# Nanobody design against oxalate–CoA ligase

The target is oxalate–CoA ligase from Pentapetalae, possibly a single domain of it: MPNSPNKLRPPSEKISPIEVDAVLLSHPDIAQAVAFGIPDDKYGEEINCAVIPREGSNLDEAEVARFCKKNLAAFKVPKKVFITDSLPKTATGKIQRRIVSEHFLAQISTAKVPKFGA

The starting binder is a nanobody, numbered sequentially like the target: QVQLVETGGGSVQAGDSLTLSCAASERLSDFSILGWYRQVPGKEREPVAALIVRTGETNYADSVEGRFTISRDNAKNTMYLRMSSLKPEDTAVYYCAAHEIDESGFFRIYWGQGTQVTVSS

This is the structural model for those sequences.
């Protein structure tokens, strides 16, 4: 009998979302990126990402995933990649990871990308 | 160490209402997201309801929209799932969950032990 849904793997606190962001942003066709955590039934927690492609690129989720597999340890590779046209930012242009994380984590369907006002 | 304890599960008839409670060992305001999930044996755990602590915004699975309500009482450190118009397909183990997201972007999720809800036709 499971005593905790997270017993199947260690907590993901050892994954730095900032490290994953940096790898994503090294891709020439990625303009903006943010990594965040989301619950996973089988593994407790998983990392996902949202990316804004550079204008004029044909970047898709499969290419982002392939790039991450080449540049990150397997457990750090985002399980899902969301292509989006907007991310929440401060007045200085910094992506507000907490707000992204809140909306994706609160979202009942992980296939949808939340709309952000700013 | 954060602890979440669900209560209020049980056996009811189709059409009945039931309210689940989840008491937290920490203030609810220390979390980013409060949520309820459910799991039928042999199937993946699925989200049912979520509440963003900062804004109060709620989200529900399509299958429970209009029938279930997530809420909280900050003074009691307790979140709730009010379930009405229950159907046999709502039969599952229900888990409360709380999410932390720290200033550095690291995240944690805390789970309760689960409570059984059984709805007979």
């Amino acid at each position: 009998m499971p005593n905790s849904p997270n017993k199947l793997r260690p907590p993901s606190e050892k994954i730095s979302p900032i490290e994953v962001d940096a790898v994503l942003l090294s891709h020439p066709d990625i303009a903006q990126a943010v990594a965040f955590g989301i619950p996973d039934d089988k593994y407790g927690e998983e990392i996902n990402c949202a990316v804004i492609p550079r204008e004029g690129s044909n970047l898709d989720e499969a290419e982002v995933a392939r790039f991450c597999k080449k540049n990150l340890a397997a457990f750090k590779v985002p399980k899902k990649v969301f292509i989006t046209d907007s991310l929440p930012k401060t007045a200085t242009g910094k992506i507000q990871r907490r707000i992204v994380s809140e909306h994706f984590l609160a979202q009942i369907s992980t296939a949808k990308v939340p709309k952000f006002g700013a | 160490q954060v602890q979440l304890v669900e209560t209020g599960g049980g056996s009811v008839q189709a059409g009945d209402s039931l309210t689940l409670s989840c008491a937290a060992s920490e203030r609810l305001s220390d979390f980013s997201i409060l949520g309820w999930y459910r799991q039928v044996p042999g199937k993946e755990r699925e989200p049912v309801a979520a509440l963003i602590v900062r804004t109060g915004e709620t989200n529900y699975a399509d299958s429970v929209e209009g029938r279930f309500t997530i809420s909280r009482d900050n003074a009691k450190n307790t979140m709730y799932l009010r379930m009405s118009s229950l159907k046999p397909e709502d039969t599952a183990v229900y888990y409360c969950a709380a999410h932390e997201i720290d200033e550095s972007g690291f995240f944690r999720i805390y789970w309760g032990q689960g409570t059984q809800v059984t709805v007979s036709s």

All structures and binding outcomes here are model predictions, and experiments might show something different.

1. Is there reason to worry that R54P, I101A and F106W might harm the binder? Yes, binding is predicted to worsen. They put a rigid proline in CDR2, and shorten one CDR3 side chain while enlarging another. Neither design docks convincingly, so contacts cannot explain the loss. The starting design remains the current lead.

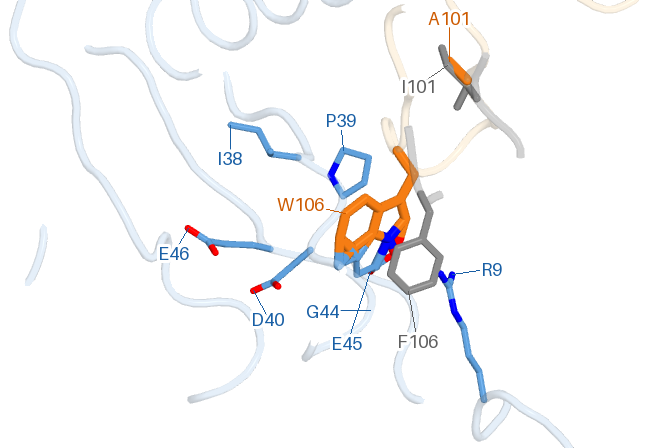
F106W and I101A near target Pro39 and Glu45, with old side chains gray, new ones orange and target residues blue. Dashes in these pictures mark polar contacts in a single prediction; the text follows the consensus of the predictions, so the two can differ.

2. Suppose R54P is paired with G105R. What happens to binding? It would probably weaken, and both are dropped. The pair removes a positive charge from CDR2 and adds one in place of a flexible CDR3 glycine, but the binder's placement stays uncertain.

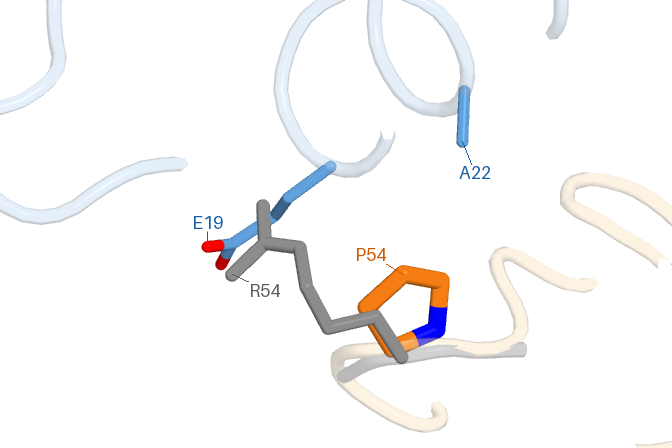
R54P with target Glu19 and Ala22.

3. Should I52S and N59E be kept or tossed? Toss them; predicted binding worsens. CDR2 loses a hydrophobic side chain and gains an acid, with no dependable model of the complex to show which matters.

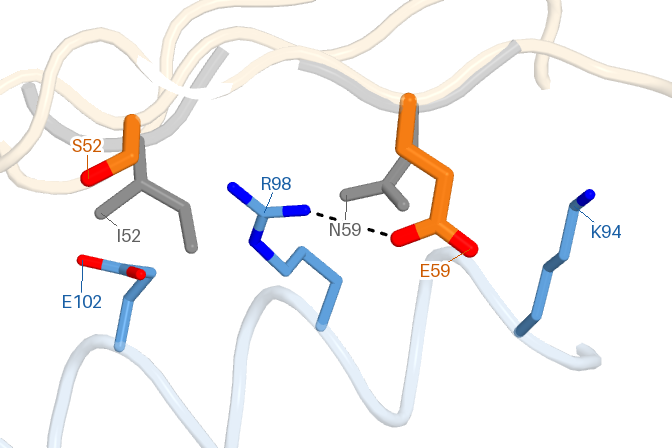
N59E and I52S with target Lys94, Arg98 and Glu102.

4. Would the binder bind better or worse after A50G and I52L? Worse, the prediction says, so neither stays. These CDR2 replacements only remove a methyl group and shift a branch point, and the docking is too doubtful to suggest a cause.

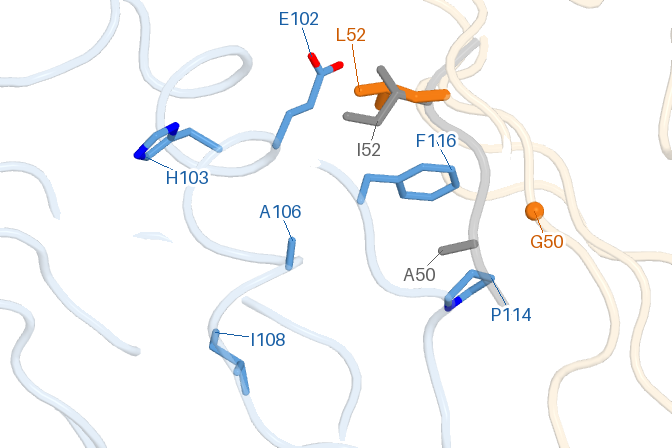
I52L and A50G with target Glu102, His103 and Ala106.

5. Would a variant with S32Q, R54N and R108H outcompete the current lead? No, it is predicted to lose and is set aside. It lengthens a polar CDR1 side chain and gives up arginines in CDR2 and CDR3, without settling into a defined position on the target.

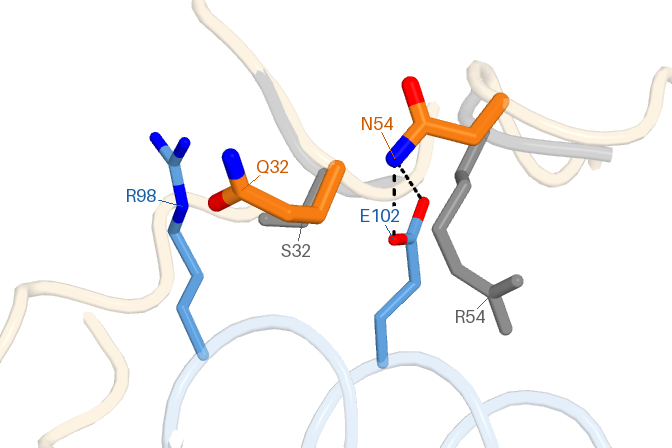
R54N and S32Q with target Arg98 and Glu102.

6. Would the I33Y and F106I variant bind better or worse than the current lead? Worse, as modelled. CDR1 gains an aromatic ring and CDR3 loses one, but no trustworthy contacts emerge, and the pair is discarded.

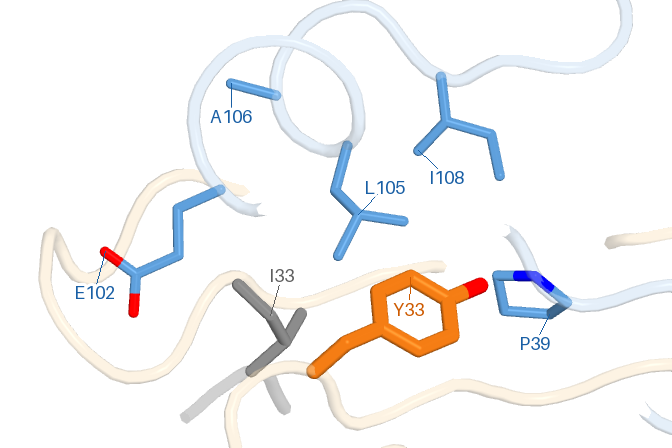
I33Y with target Glu102, Leu105 and Ala106.

7. Might R54Q and G105P spoil binding? Yes, it is expected to worsen, so the starting design stands. CDR2 loses a charge and CDR3 stiffens, with the docking still unresolved. Every variant lacking the binder's Arg54 has fared worse, though each carries other replacements too.

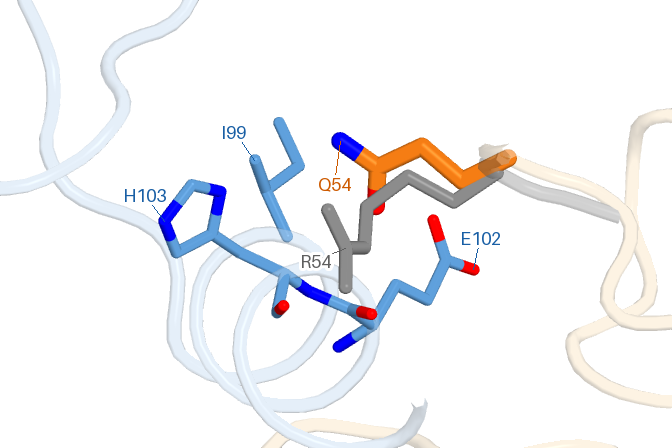
R54Q with target Ile99, Glu102 and His103.

8. Suppose F107T and I109V enter CDR3. What happens to binding? It would likely improve, and this variant becomes the current lead. The binder now has a credible position: its Thr107 rests against target Pro39 and Leu105, and its Val109 also meets Pro39. Smaller side chains may let CDR3 lie closer to the target's strand, although their separate effects are unknown.

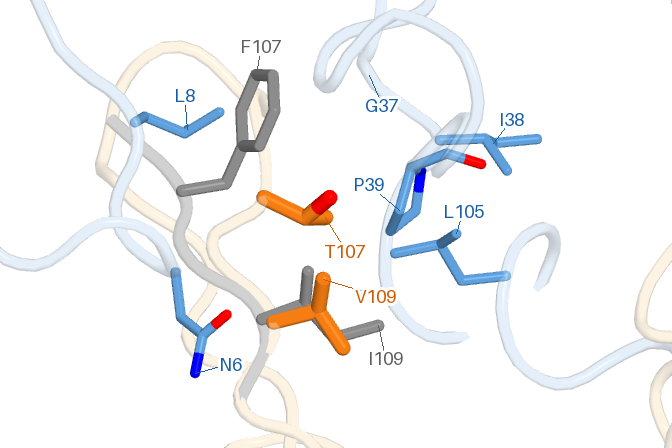
F107T and I109V with target Gly37, Pro39 and Leu105.

9. S32R and I33V: keep or toss? Keep; predicted binding improves, so both join the current lead. In CDR1, Ser32 has no consistent partner, whereas Arg32 forms a salt bridge with target Glu102, albeit beside the like charge of target Arg98. Val33 retains isoleucine's contacts with the target helix at Glu102 and Leu105, and adds Ala106. The backbone of binder Asp102 also gains a hydrogen bond to target Arg98. Charge pairing, a closer fit or both could account for the gain.

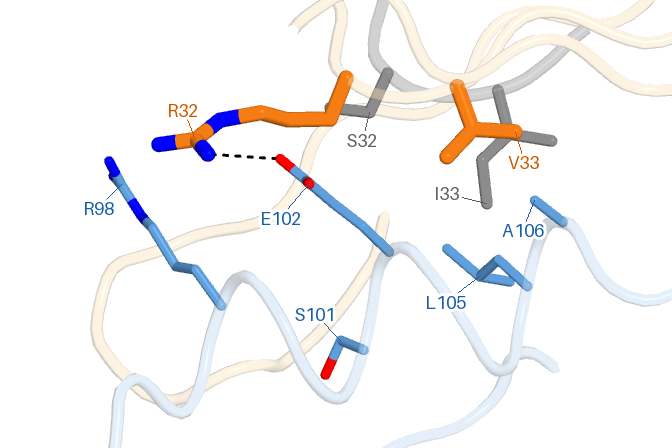
I33V and S32R with target Arg98, Glu102, Leu105 and Ala106.

10. Would binding be better or worse after R32N and F106H? Better, by prediction, and both are carried forward. Binder Asn32 only grazes target Arg98 and Glu102, giving up the salt bridge but also the likely repulsion. In CDR3, Phe106 lies against target Pro17, Gly37 and Glu45; His106 instead contacts Lys14 and Glu45 and hydrogen-bonds to Glu45 and the Ile15 backbone. A polar ring plausibly suits this site, enough perhaps to offset the binder's lost backbone hydrogen bonds to target Arg98 and Ser101.

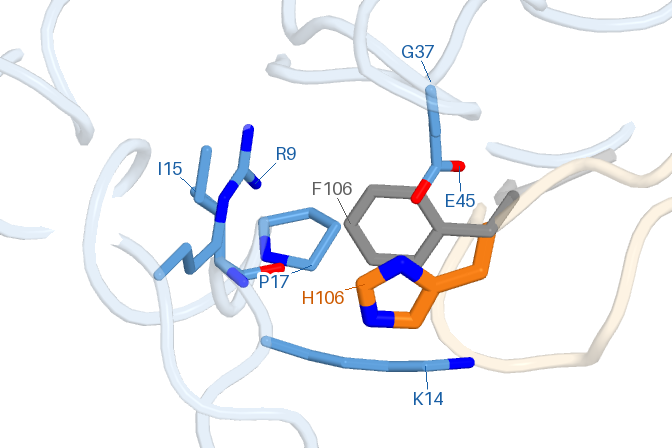
F106H with target Lys14, Ile15, Pro17 and Glu45.

11. Would the N32W and G105N variant outcompete the current lead? No, it is predicted to lose badly and is dropped. Binder Asn32 sits lightly beside charged target residues, and Gly105 makes a backbone-to-backbone hydrogen bond with target Gly37. After the replacements, no reliable docking remains. Tryptophan may be too bulky, or the close approach to the strand may need glycine.

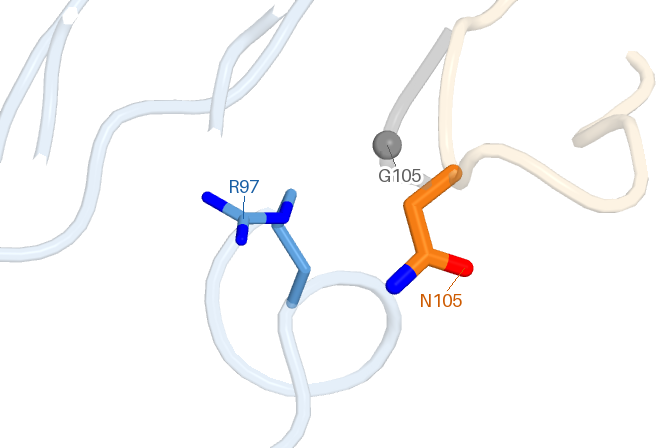
G105N with target Arg97.

12. Would the V33F and N59Y variant bind better or worse than the current lead? Far worse, in the model, and it is rejected. Binder Val33 nestles against the target helix, while Asn59 hydrogen-bonds to the backbone of target Ala106 and touches Ile108. With aromatic rings at both positions, the placement becomes uncertain. Crowding is a reasonable guess, in keeping with the earlier loss involving I33Y.

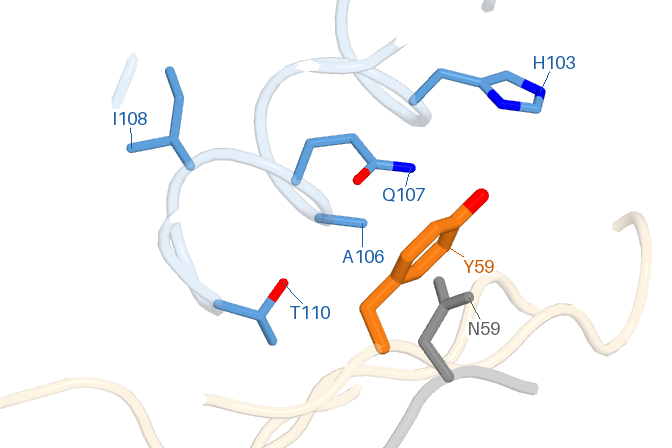
N59Y with target His103, Ala106 and Ile108.

13. Should N32S and S104D be a worry? No, they seem to leave predicted binding about the same, and the current lead stays. Binder Ser32 trades asparagine's faint contacts for a hydrogen bond to target Arg98. In CDR3, Ser104 brushes target Pro17 and Arg97, and Asp104 brushes only Pro17. Both positions appear peripheral, which may explain the tolerance.

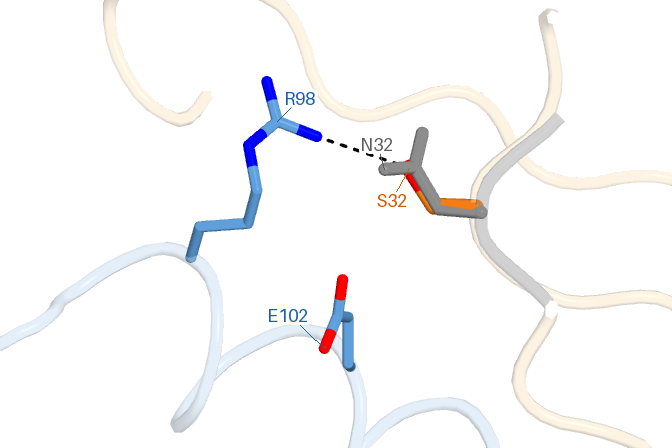
N32S with target Arg98 and Glu102.

14. Suppose N32K, E57D and S104A are introduced. What happens to binding? It would probably weaken, so none is kept. Binder Lys32 brings a positive charge against target Arg98 without the salt bridge that arginine made here. In CDR2, shortening Glu57 to aspartate loses a hydrogen bond to target His103. Ala104 keeps serine's slight contacts, leaving the other replacements the likelier causes.

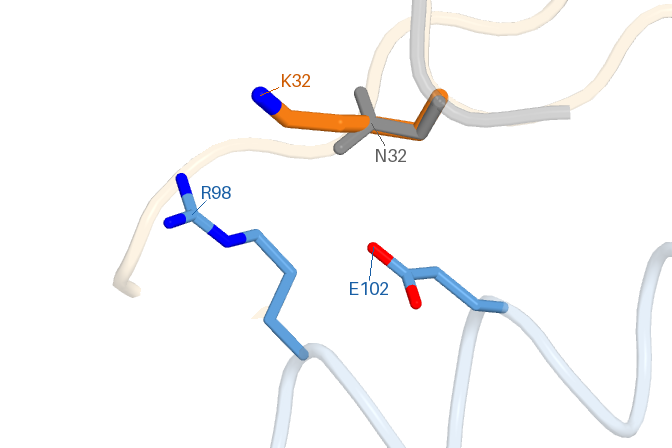
N32K with target Arg98 and Glu102.

15. Are I52K, G105N and H106N worth keeping? No, toss them; predicted binding falls sharply. Binder Ile52 covers target Glu102, His103 and Ala106, while Gly105 and His106 supply hydrogen bonds from CDR3. Replacing them leaves no credible complex. Any could be responsible, though G105N has now appeared in both variants that lose their position after a CDR3 replacement.

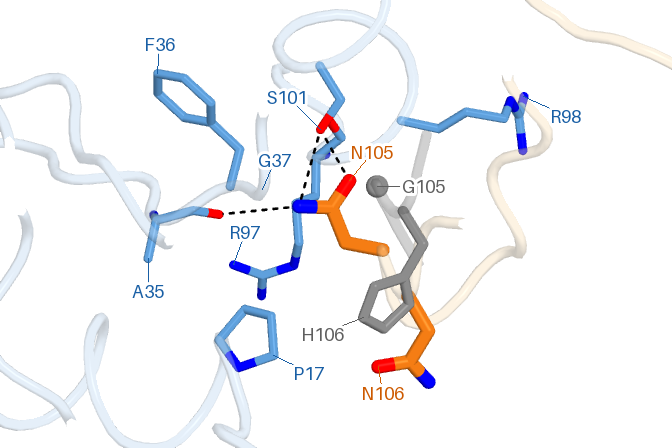
G105N and H106N with target Pro17, Gly37 and Arg97.

16. Would the binder bind better or worse after I52V and T107I? Much worse, as computed, and both are discarded. Binder Val52 keeps contact with target Glu102 but no longer reaches His103 or Ala106. Ile107 adds contacts with target Ile38 and Leu105 and retains the backbone hydrogen bond to Glu45, but loses the one from threonine's hydroxyl. Binder Val33 also slips off target Ala106. The extra hydrophobic contact apparently cannot make up for these losses.

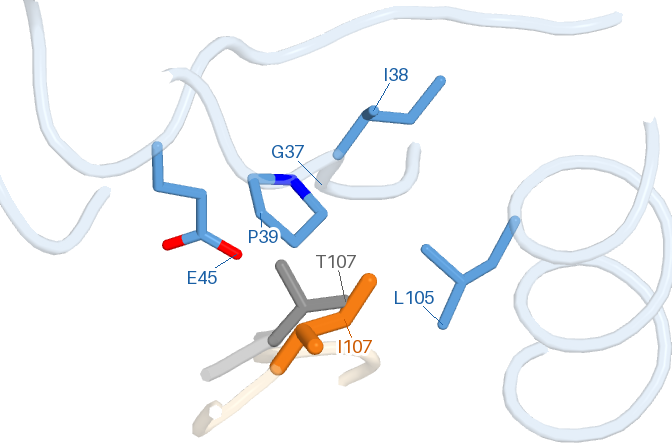
T107I with target Ile38, Pro39, Glu45 and Leu105.

17. Would a variant with A50G, D102E and T107S outcompete the current lead? Yes, it is predicted to, and all three are kept. Binder Ser107 gives up threonine's packing on target Gly37 and Pro39, and its hydroxyl now bonds to the Gly37 backbone instead of Glu45. Its backbone bond to Glu45 persists. Gly50 loosens contact with target Ala106, and the binder's new Glu102 loses aspartate's glancing contact with target Arg98. Binder His106 shifts from target Lys14 to Glu13, and framework Trp111 reaches target Pro2. A better seating of CDR3 is plausible, but no single replacement can take the credit.

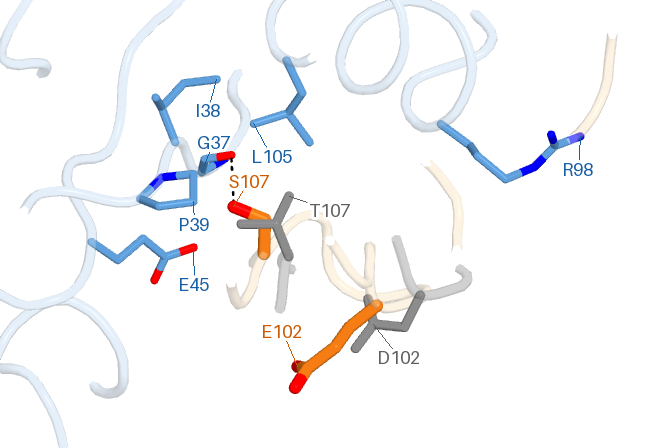
T107S and D102E with target Gly37, Glu45 and Arg98.

The best design overall comes from round 17 and is predicted to bind far better than the start, with a confidently modelled interface. It carries S32N, I33V, A50G, D102E, F106H, F107S and I109V: QVQLVETGGGSVQAGDSLTLSCAASERLSDFNVLGWYRQVPGKEREPVAGLIVRTGETNYADSVEGRFTISRDNAKNTMYLRMSSLKPEDTAVYYCAAHEIEESGHSRVYWGQGTQVTVSS

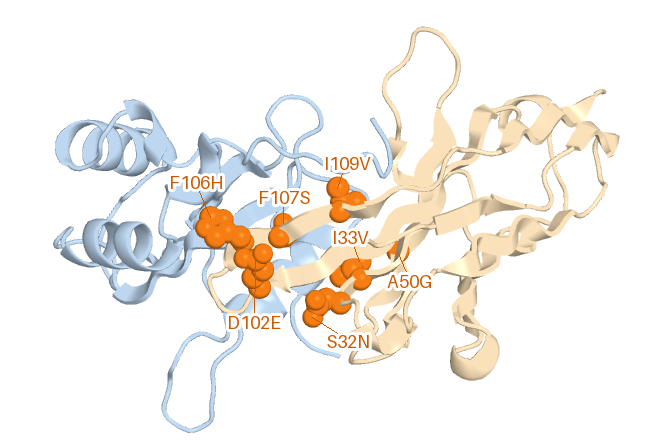
The final complex, with the target pale blue, the binder pale orange and side chains that differ from the start as orange spheres.

Against this target, the predictions favor a CDR3 that hydrogen-bonds to the strands at Gly37 and Glu45. In the binder, that means glycine at 105, histidine's polar ring at 106 and a small hydroxyl side chain at 107, with Val109 resting on target Pro39.

The target helix from Ser101 to Ala106 suits aliphatic side chains, supplied by binder Val33, Ile52 and Ile101. Around these, binder Arg54 forms a salt bridge with target Glu102 despite nearby Arg98, and binder Asn59 bonds to the backbone of target Ala106. The framework adds a salt bridge from Arg45 to target Asp41, and contacts from Pro47 to target Ile108 and from Tyr95 and Trp111 to target Pro2.

The predictions argue against aromatic bulk at binder positions 32, 33 and 59, a large hydrophobic group at 107, an uncompensated positive charge beside target Arg98, and replacing binder Ile52, Arg54 or Gly105. Because every round combines replacements, these preferences remain inferences.